The target is a TIR domain-containing protein from Bacteroidaceae.

Target sequence: MNIFVSYTTKDSEVTLHRLNEISIKLRQIGYVYIDIIHNNSQDKQKRVFEELDNSDVIILIISNNVYNSKWVIKEIERAYKQFTPIVPFTINEIINSKTETLYIKIHSLSEKYKQINHVLSIE

Starting nanobody, numbered sequentially along the chain: QVQLVESGGGLVQPGGSLRLSCAASRSILGYLAMGWYRQAPGKERESVASHILGVILKYADSVKGRFTISRDNAKNTVYLQMNSLKPEDTAVYYCTTLSWTEPEPSWGQGTQVTVSS

All structures and binding effects described here were computed, and none was measured.

## Mutant 1: Leu29His and Gly30Asp

The CDR1 substitutions Leu29His and Gly30Asp brought a predicted gain in binding. His29 lay against the target's Ile62 and Tyr67, as leucine had, while position 30 had no steady partner before or after. A polar ring may suit this partly aromatic site, but the contacts did not explain the gain, especially as the binder's Leu53 and Trp100 lost touch with target Tyr113 and Val87, respectively. This mutant became the parent sequence.

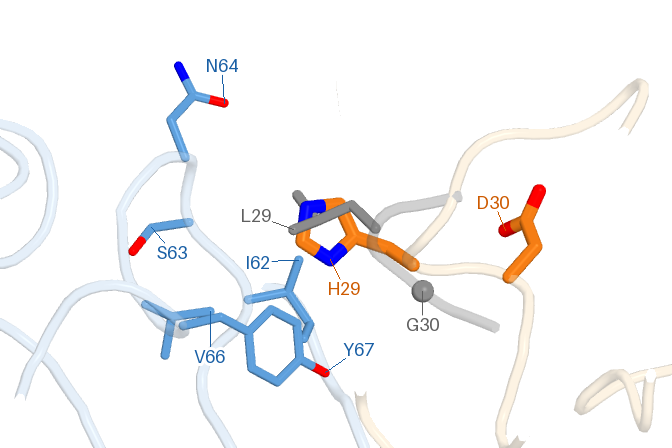
Leu29His and Gly30Asp near target Ile62 and Tyr67, with old side chains gray, new ones orange and target residues blue. Dashes in these pictures mark polar contacts in a single prediction; the description keeps to bonds found in a majority of the models.

## Mutant 2: Leu32Gly and Ile52Val

Combining Leu32Gly in CDR1 with Ile52Val in CDR2 gave a predicted loss. Leu32 had rested on the target's Lys112, Tyr113 and Ile116, whereas glycine only grazed Ile116. Ile52 had met target Tyr80 and Ile116, but valine merely brushed Ile116 and Asn117. Both substitutions removed nonpolar bulk, probably leaving this helical face poorly covered. Neither was kept.

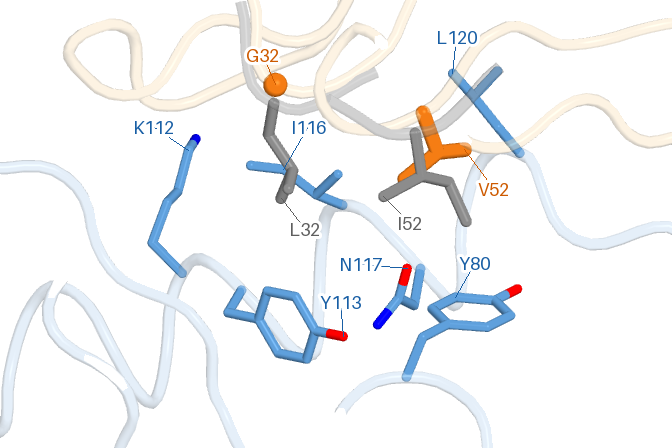
Leu32Gly and Ile52Val with target Tyr80, Lys112, Tyr113 and Ile116.

## Mutant 3: Ile56Val and Pro105Gly

A predicted loss followed Ile56Val in CDR2 and Pro105Gly in CDR3. Valine, one carbon shorter, retained the target's Glu77 and Tyr80 but no longer reached Ile76. Glycine gave up proline's contact with target Val119 and may also have loosened the loop. Either change could have been responsible, and the parent sequence stayed.

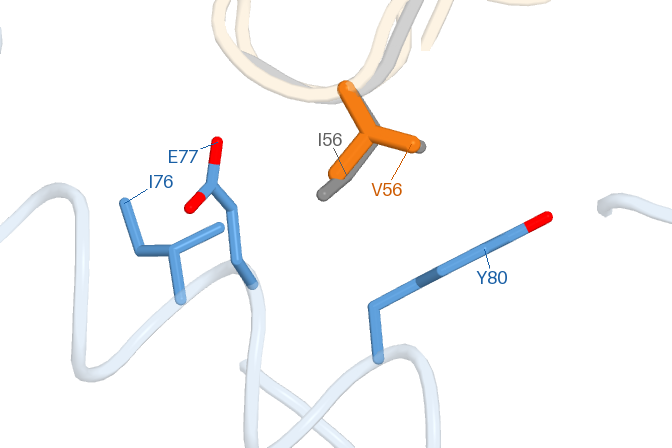
Ile56Val with target Ile76, Glu77 and Tyr80.

## Mutant 4: Leu53Tyr and Pro105Ala

Leu53Tyr in CDR2, paired with Pro105Ala, produced a large predicted loss. Leucine had contacted the target's Ile86; tyrosine added Ile76, Tyr113, Ile116 and a hydrogen bond to the Ile86 backbone. However, Ala105 hardly reached target Val119, and the binder's His29, Leu32 and Trp100 each lost a partner. The bigger ring may have gained contacts at the expense of the surrounding fit. The pair was discarded.

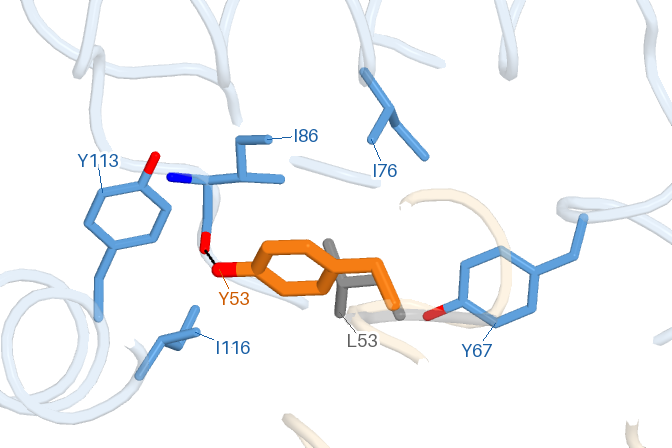
Leu53Tyr among target Ile76, Ile86, Tyr113 and Ile116.

## Mutant 5: Leu98Ala and Pro105Ile

Two CDR3 substitutions, Leu98Ala and Pro105Ile, led to a predicted loss and were not kept. Leu98 had spanned the target's Lys112, Ile116 and Val119, while alanine retained only Ile116. Ile105 made just a glancing contact with Val119, suggesting that hydrophobicity alone could not replace proline's shape.

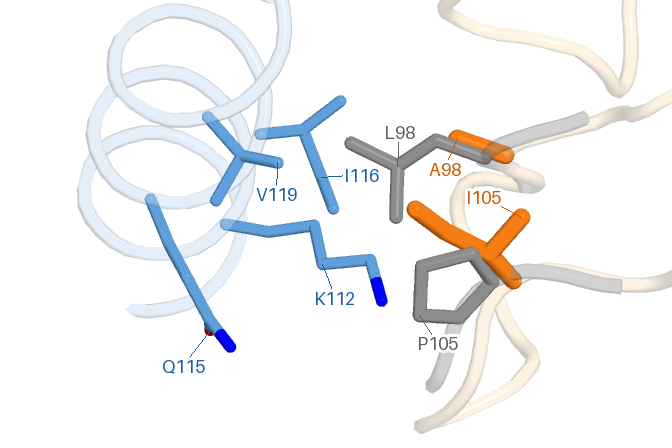
Leu98Ala and Pro105Ile with target Lys112, Ile116 and Val119.

## Mutant 6: Ala33Ile and Pro105Val

With Ala33Ile in CDR1 and Pro105Val, the predicted loss was large. Isoleucine kept alanine's contact with the target's Leu120 and added Ile116, but the binder's Val105 and Leu98 both came away from target Val119. A branched side chain at 33 may have crowded the helix, although the missing proline offered another explanation. The parent sequence was retained.

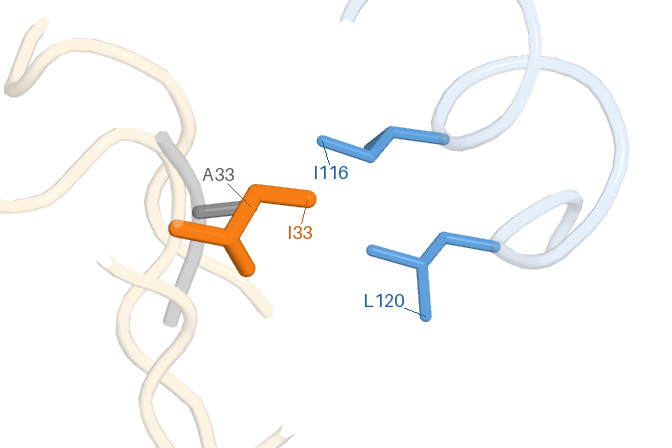
Ala33Ile with target Ile116 and Leu120.

## Mutant 7: Ala33Ser and Gly54Phe

Ala33Ser together with Gly54Phe in CDR2 yielded a predicted gain. Serine touched the target's Leu120 more lightly than alanine had. Gly54 had lacked a steady partner, but phenylalanine settled against target Tyr67. That tyrosine also gained a contact from the binder's Ile28 and a hydrogen bond to its backbone from framework Arg71. Enclosing an aromatic ring in this way plausibly helped, though the two substitutions were not separated. Both entered the parent sequence.

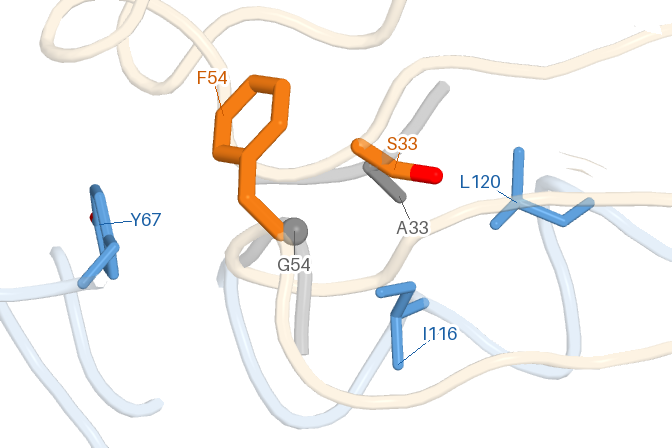
Ala33Ser and Gly54Phe with target Tyr67 and Leu120.

## Mutant 8: Ile52Leu and Leu98Asp

For Ile52Leu with Leu98Asp, the outcome was a predicted loss. Leu52 kept the target's Tyr80 and exchanged Ile116 for Tyr113 and Leu120. Position 98 went from touching target Lys112 and Val119 to touching Ile116. Placing a carboxylate against nonpolar surface probably cost hydration, which a new hydrogen bond from the binder's Lys58 to the target's Leu120 backbone evidently did not repay. Neither substitution was adopted.

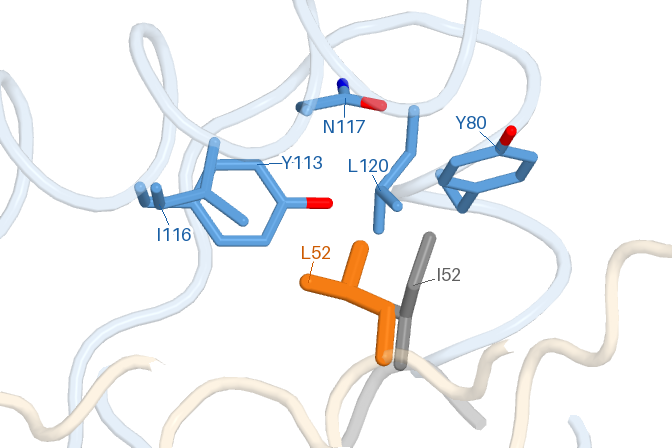
Ile52Leu with target Tyr80, Tyr113, Ile116 and Leu120.

## Mutant 9: Leu32Ile and Leu53Phe

Leu32Ile and Leu53Phe resulted in a predicted loss, leaving the parent sequence unchanged. Ile32 held the target's Lys112 and Ile116 but lost Tyr113, perhaps because it branches closer to the backbone than leucine. Phe53 extended beyond target Ile86 to Leu60, Tyr67 and Tyr113. As with tyrosine there, wider contact came without a better result.

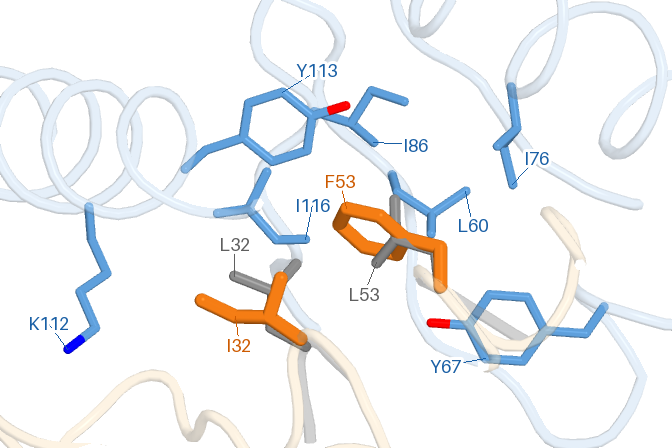
Leu32Ile and Leu53Phe with target Leu60, Tyr67, Ile86, Tyr113 and Ile116.

## Mutant 10: Ile52Leu and Ile56Met

A large predicted loss came with Ile52Leu and Ile56Met. Leu52 kept the target's Tyr80 but dropped Ile116, while Met56 met Ile76, Glu77 and Tyr80 just as isoleucine had. The binder's Leu32 and Leu98 lost target Lys112 and Val119, respectively. These changes hardly accounted for so large a loss; the stiffer, beta-branched isoleucines may have helped hold CDR2 in shape. Both isoleucines stayed.

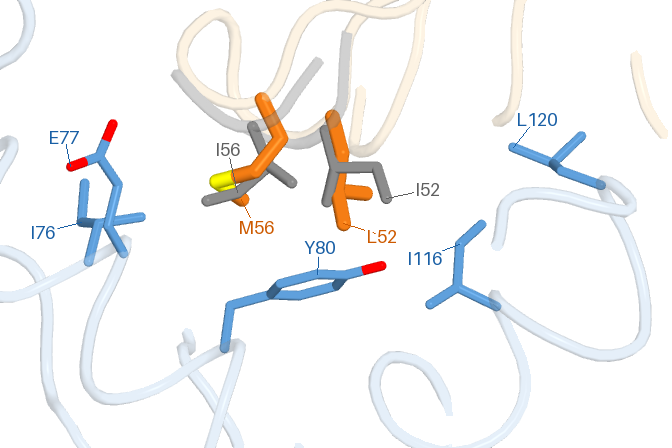
Ile52Leu and Ile56Met with target Ile76, Glu77, Tyr80 and Ile116.

## Mutant 11: Ser50Thr and Phe54Leu

The CDR2 pair Ser50Thr and Phe54Leu registered a predicted loss and was set aside. Threonine, like serine, only skimmed the target's Leu120. Leu54 still met target Tyr67, and the binder's Val55 joined it, but Ile28 withdrew. A flat ring may cover that tyrosine better than an aliphatic side chain does.

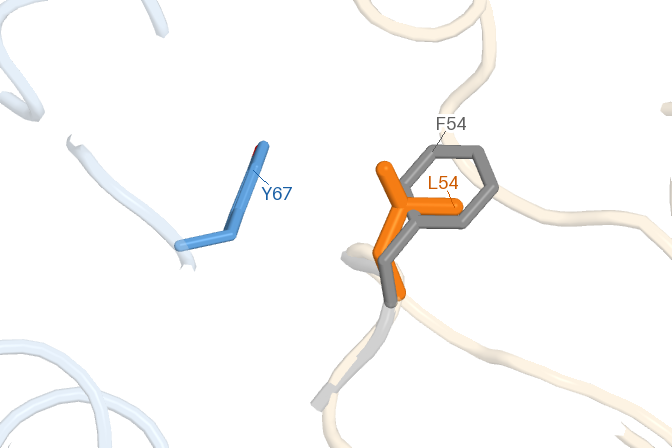
Phe54Leu beside target Tyr67.

## Mutant 12: His29Arg and Leu53Phe

Introducing His29Arg with Leu53Phe caused a large predicted loss. Arg29 left the target's Ile62 and Tyr67 and only brushed Asn64. Phe53 again reached from target Ile86 to Leu60, Tyr67 and Tyr113, but the binder's Ile28 contact and Arg71 hydrogen bond to Tyr67 disappeared. The long, charged arginine, the bulkier ring or both probably disturbed the arrangement around Tyr67. The parent sequence stood.

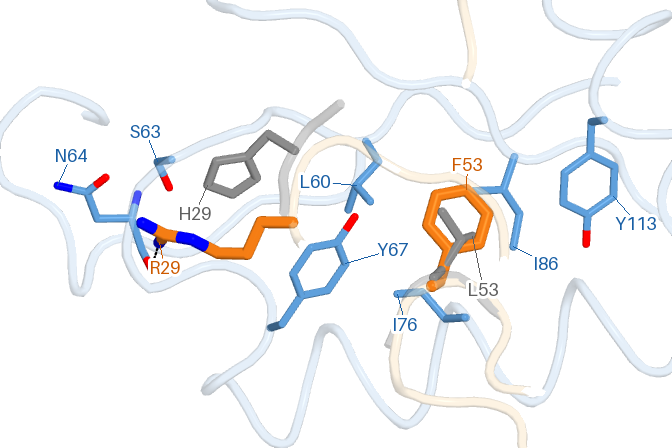
His29Arg and Leu53Phe with target Leu60, Asn64, Tyr67 and Ile86.

## Mutant 13: Phe54Gly and Ser99Asp

Phe54Gly, combined with Ser99Asp in CDR3, gave a large predicted loss and was dropped. Phe54 had covered the target's Tyr67, and Ser99 had lightly touched Lys112. The mutant could not be placed reliably on the target, so its contacts were unknown. Removing the ring may have mattered, but earlier parent sequences had managed with Gly54, which cast suspicion on the aspartate too.

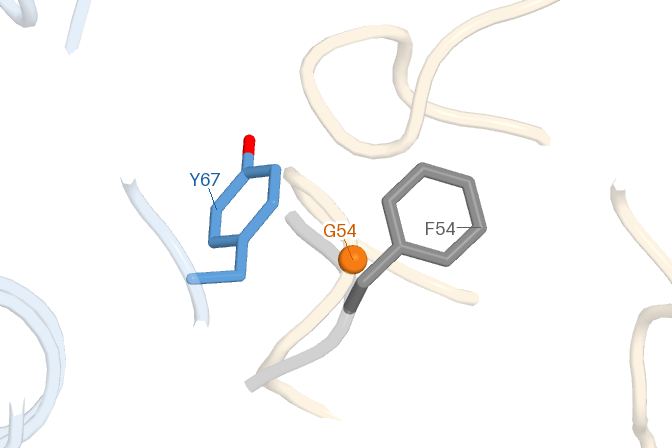
Phe54Gly beside target Tyr67.

## Mutant 14: Ser50Thr and Leu98Phe

Pairing Ser50Thr with Leu98Phe delivered a predicted gain. Thr50 lost serine's faint contact with the target's Leu120. Leu98 had touched target Lys112 and Val119, whereas phenylalanine lay across Ile116, Val119 and Leu120, and the binder's Ile52 shifted from Ile116 to Leu120. A broad ring on this hydrophobic helical patch was the likelier source of the gain, although it was not tested alone. This mutant became the parent sequence.

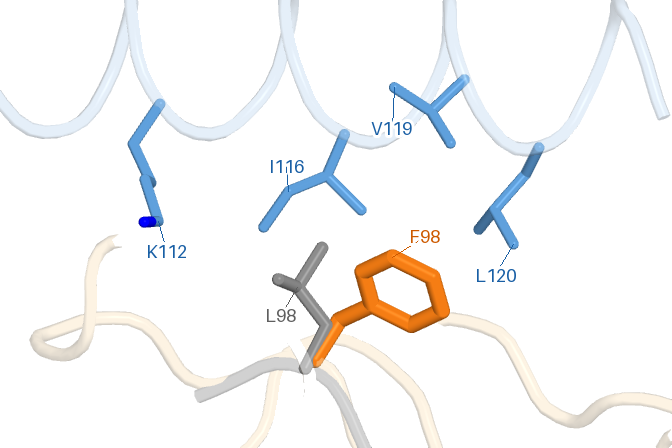
Leu98Phe with target Lys112, Ile116, Val119 and Leu120.

## Mutant 15: Glu102Tyr and Pro103Trp

The CDR3 substitutions Glu102Tyr and Pro103Trp led to a predicted loss. The backbone of Glu102 had hydrogen-bonded to the target's Lys112, but Tyr102 found no steady partner. Trp103 leaned on that lysine, which proline had only grazed. Replacing the proline may have reshaped the loop, and removing an acid near a lysine may also have hurt. Neither change was carried forward.

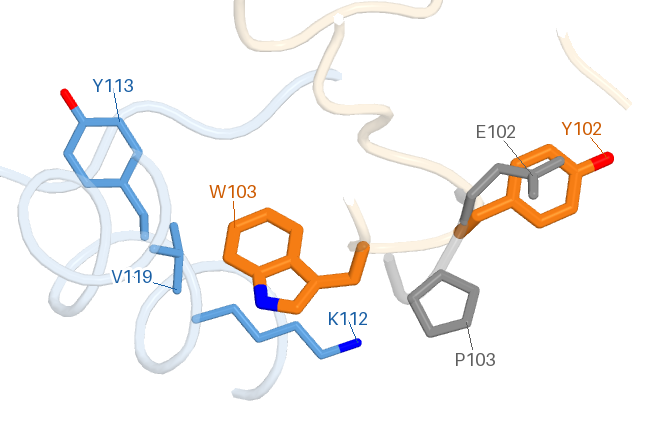
Glu102Tyr and Pro103Trp near target Lys112, with the old binder laid onto the new pose.

## Mutant 16: Leu32Tyr and Lys58Arg

Leu32Tyr, with Lys58Arg in CDR2, incurred a large predicted loss. Tyrosine kept leucine's contacts with the target's Tyr113 and Ile116, adding Leu120 and a hydrogen bond to Asn117. Arg58 preserved lysine's hydrogen bond to the Leu120 backbone and also rested against that residue. The binder's Ile56 lost target Ile76, hinting at crowding, but the contacts left the size of the loss unexplained. The parent sequence was kept.

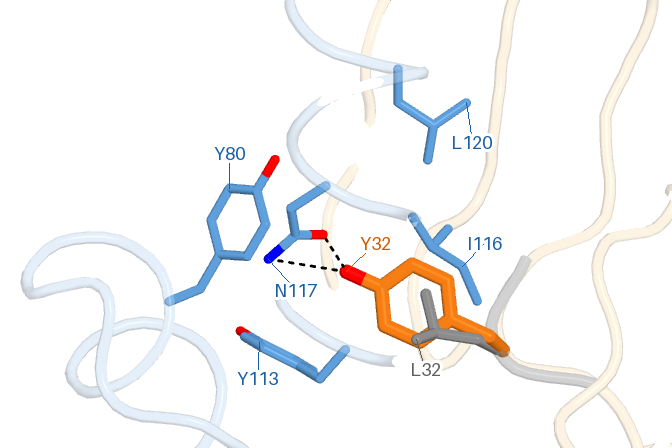
Leu32Tyr with target Tyr113, Ile116, Asn117 and Leu120.

## Mutant 17: Ile52Leu and Phe98Asp

A predicted loss accompanied Ile52Leu and Phe98Asp. Leu52 met the target's Tyr80 and Leu120, as isoleucine had. Asp98 retained only Ile116, leaving Val119 and Leu120, which again suggested that a small charged group suited this patch poorly. The pair was discarded, despite a new hydrogen bond from the binder's Lys58 to target Tyr80.

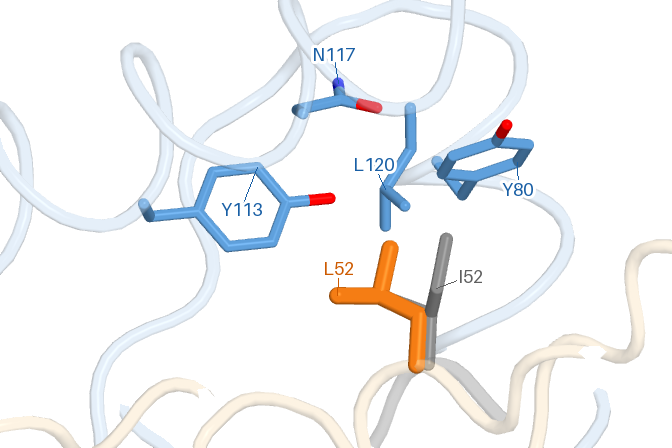
Ile52Leu with target Tyr80 and Leu120.

## The resulting design

Mutant 14 was the best overall, carrying Leu29His, Gly30Asp, Ala33Ser, Ser50Thr, Gly54Phe and Leu98Phe. It showed a large predicted gain over the starting nanobody, with a confidently modelled interface.

Final sequence: QVQLVESGGGLVQPGGSLRLSCAASRSIHDYLSMGWYRQAPGKERESVATHILFVILKYADSVKGRFTISRDNAKNTVYLQMNSLKPEDTAVYYCTTFSWTEPEPSWGQGTQVTVSS

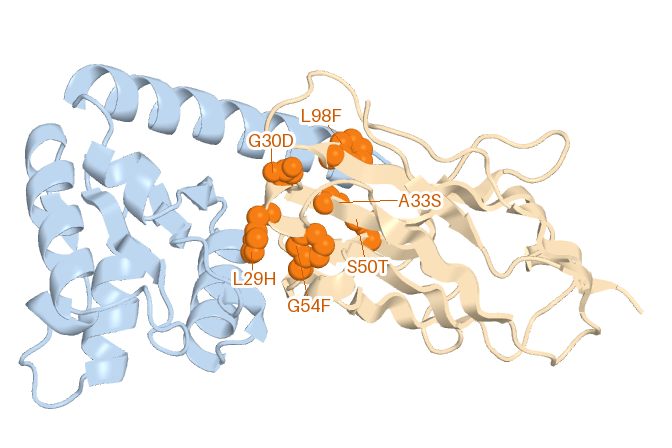
The final complex, with the target pale blue, the binder pale orange and side chains that differ from the start as orange spheres.

## What the predictions favored

The predictions favored aromatic binder residues at two sites: Phe54 against the target's Tyr67, and Phe98 across its Ile116, Val119 and Leu120. The binder's Ile28, His29 and Arg71 completed the setting around Tyr67.

Between those sites, the favored binder kept medium-sized aliphatic side chains: Leu32 on target Tyr113 and Ile116, Ile52 on Tyr80 and Leu120, Leu53 on Ile76 and Ile86, and Val55 and Ile56 along the helix bearing Ile76 and Glu77. Its Trp100, never varied, covered target Pro88, Leu109 and Tyr113. Hydrogen bonds ran from the binder's Tyr37 to target Glu123, from Lys58 to the Leu120 backbone, and from the Glu102 backbone to Lys112.

Substitutions always came in pairs, so individual effects remained inferences. With that caution, the predictions argued against aromatic rings at binder positions 32 and 53, arginine at 29, a bulky residue at 33, a small or acidic one at 98, and replacing Leu32, Ile52, Ile56 or Pro105. They favored side chains that fitted without displacing their neighbors, since extra contacts alone often came with a predicted loss.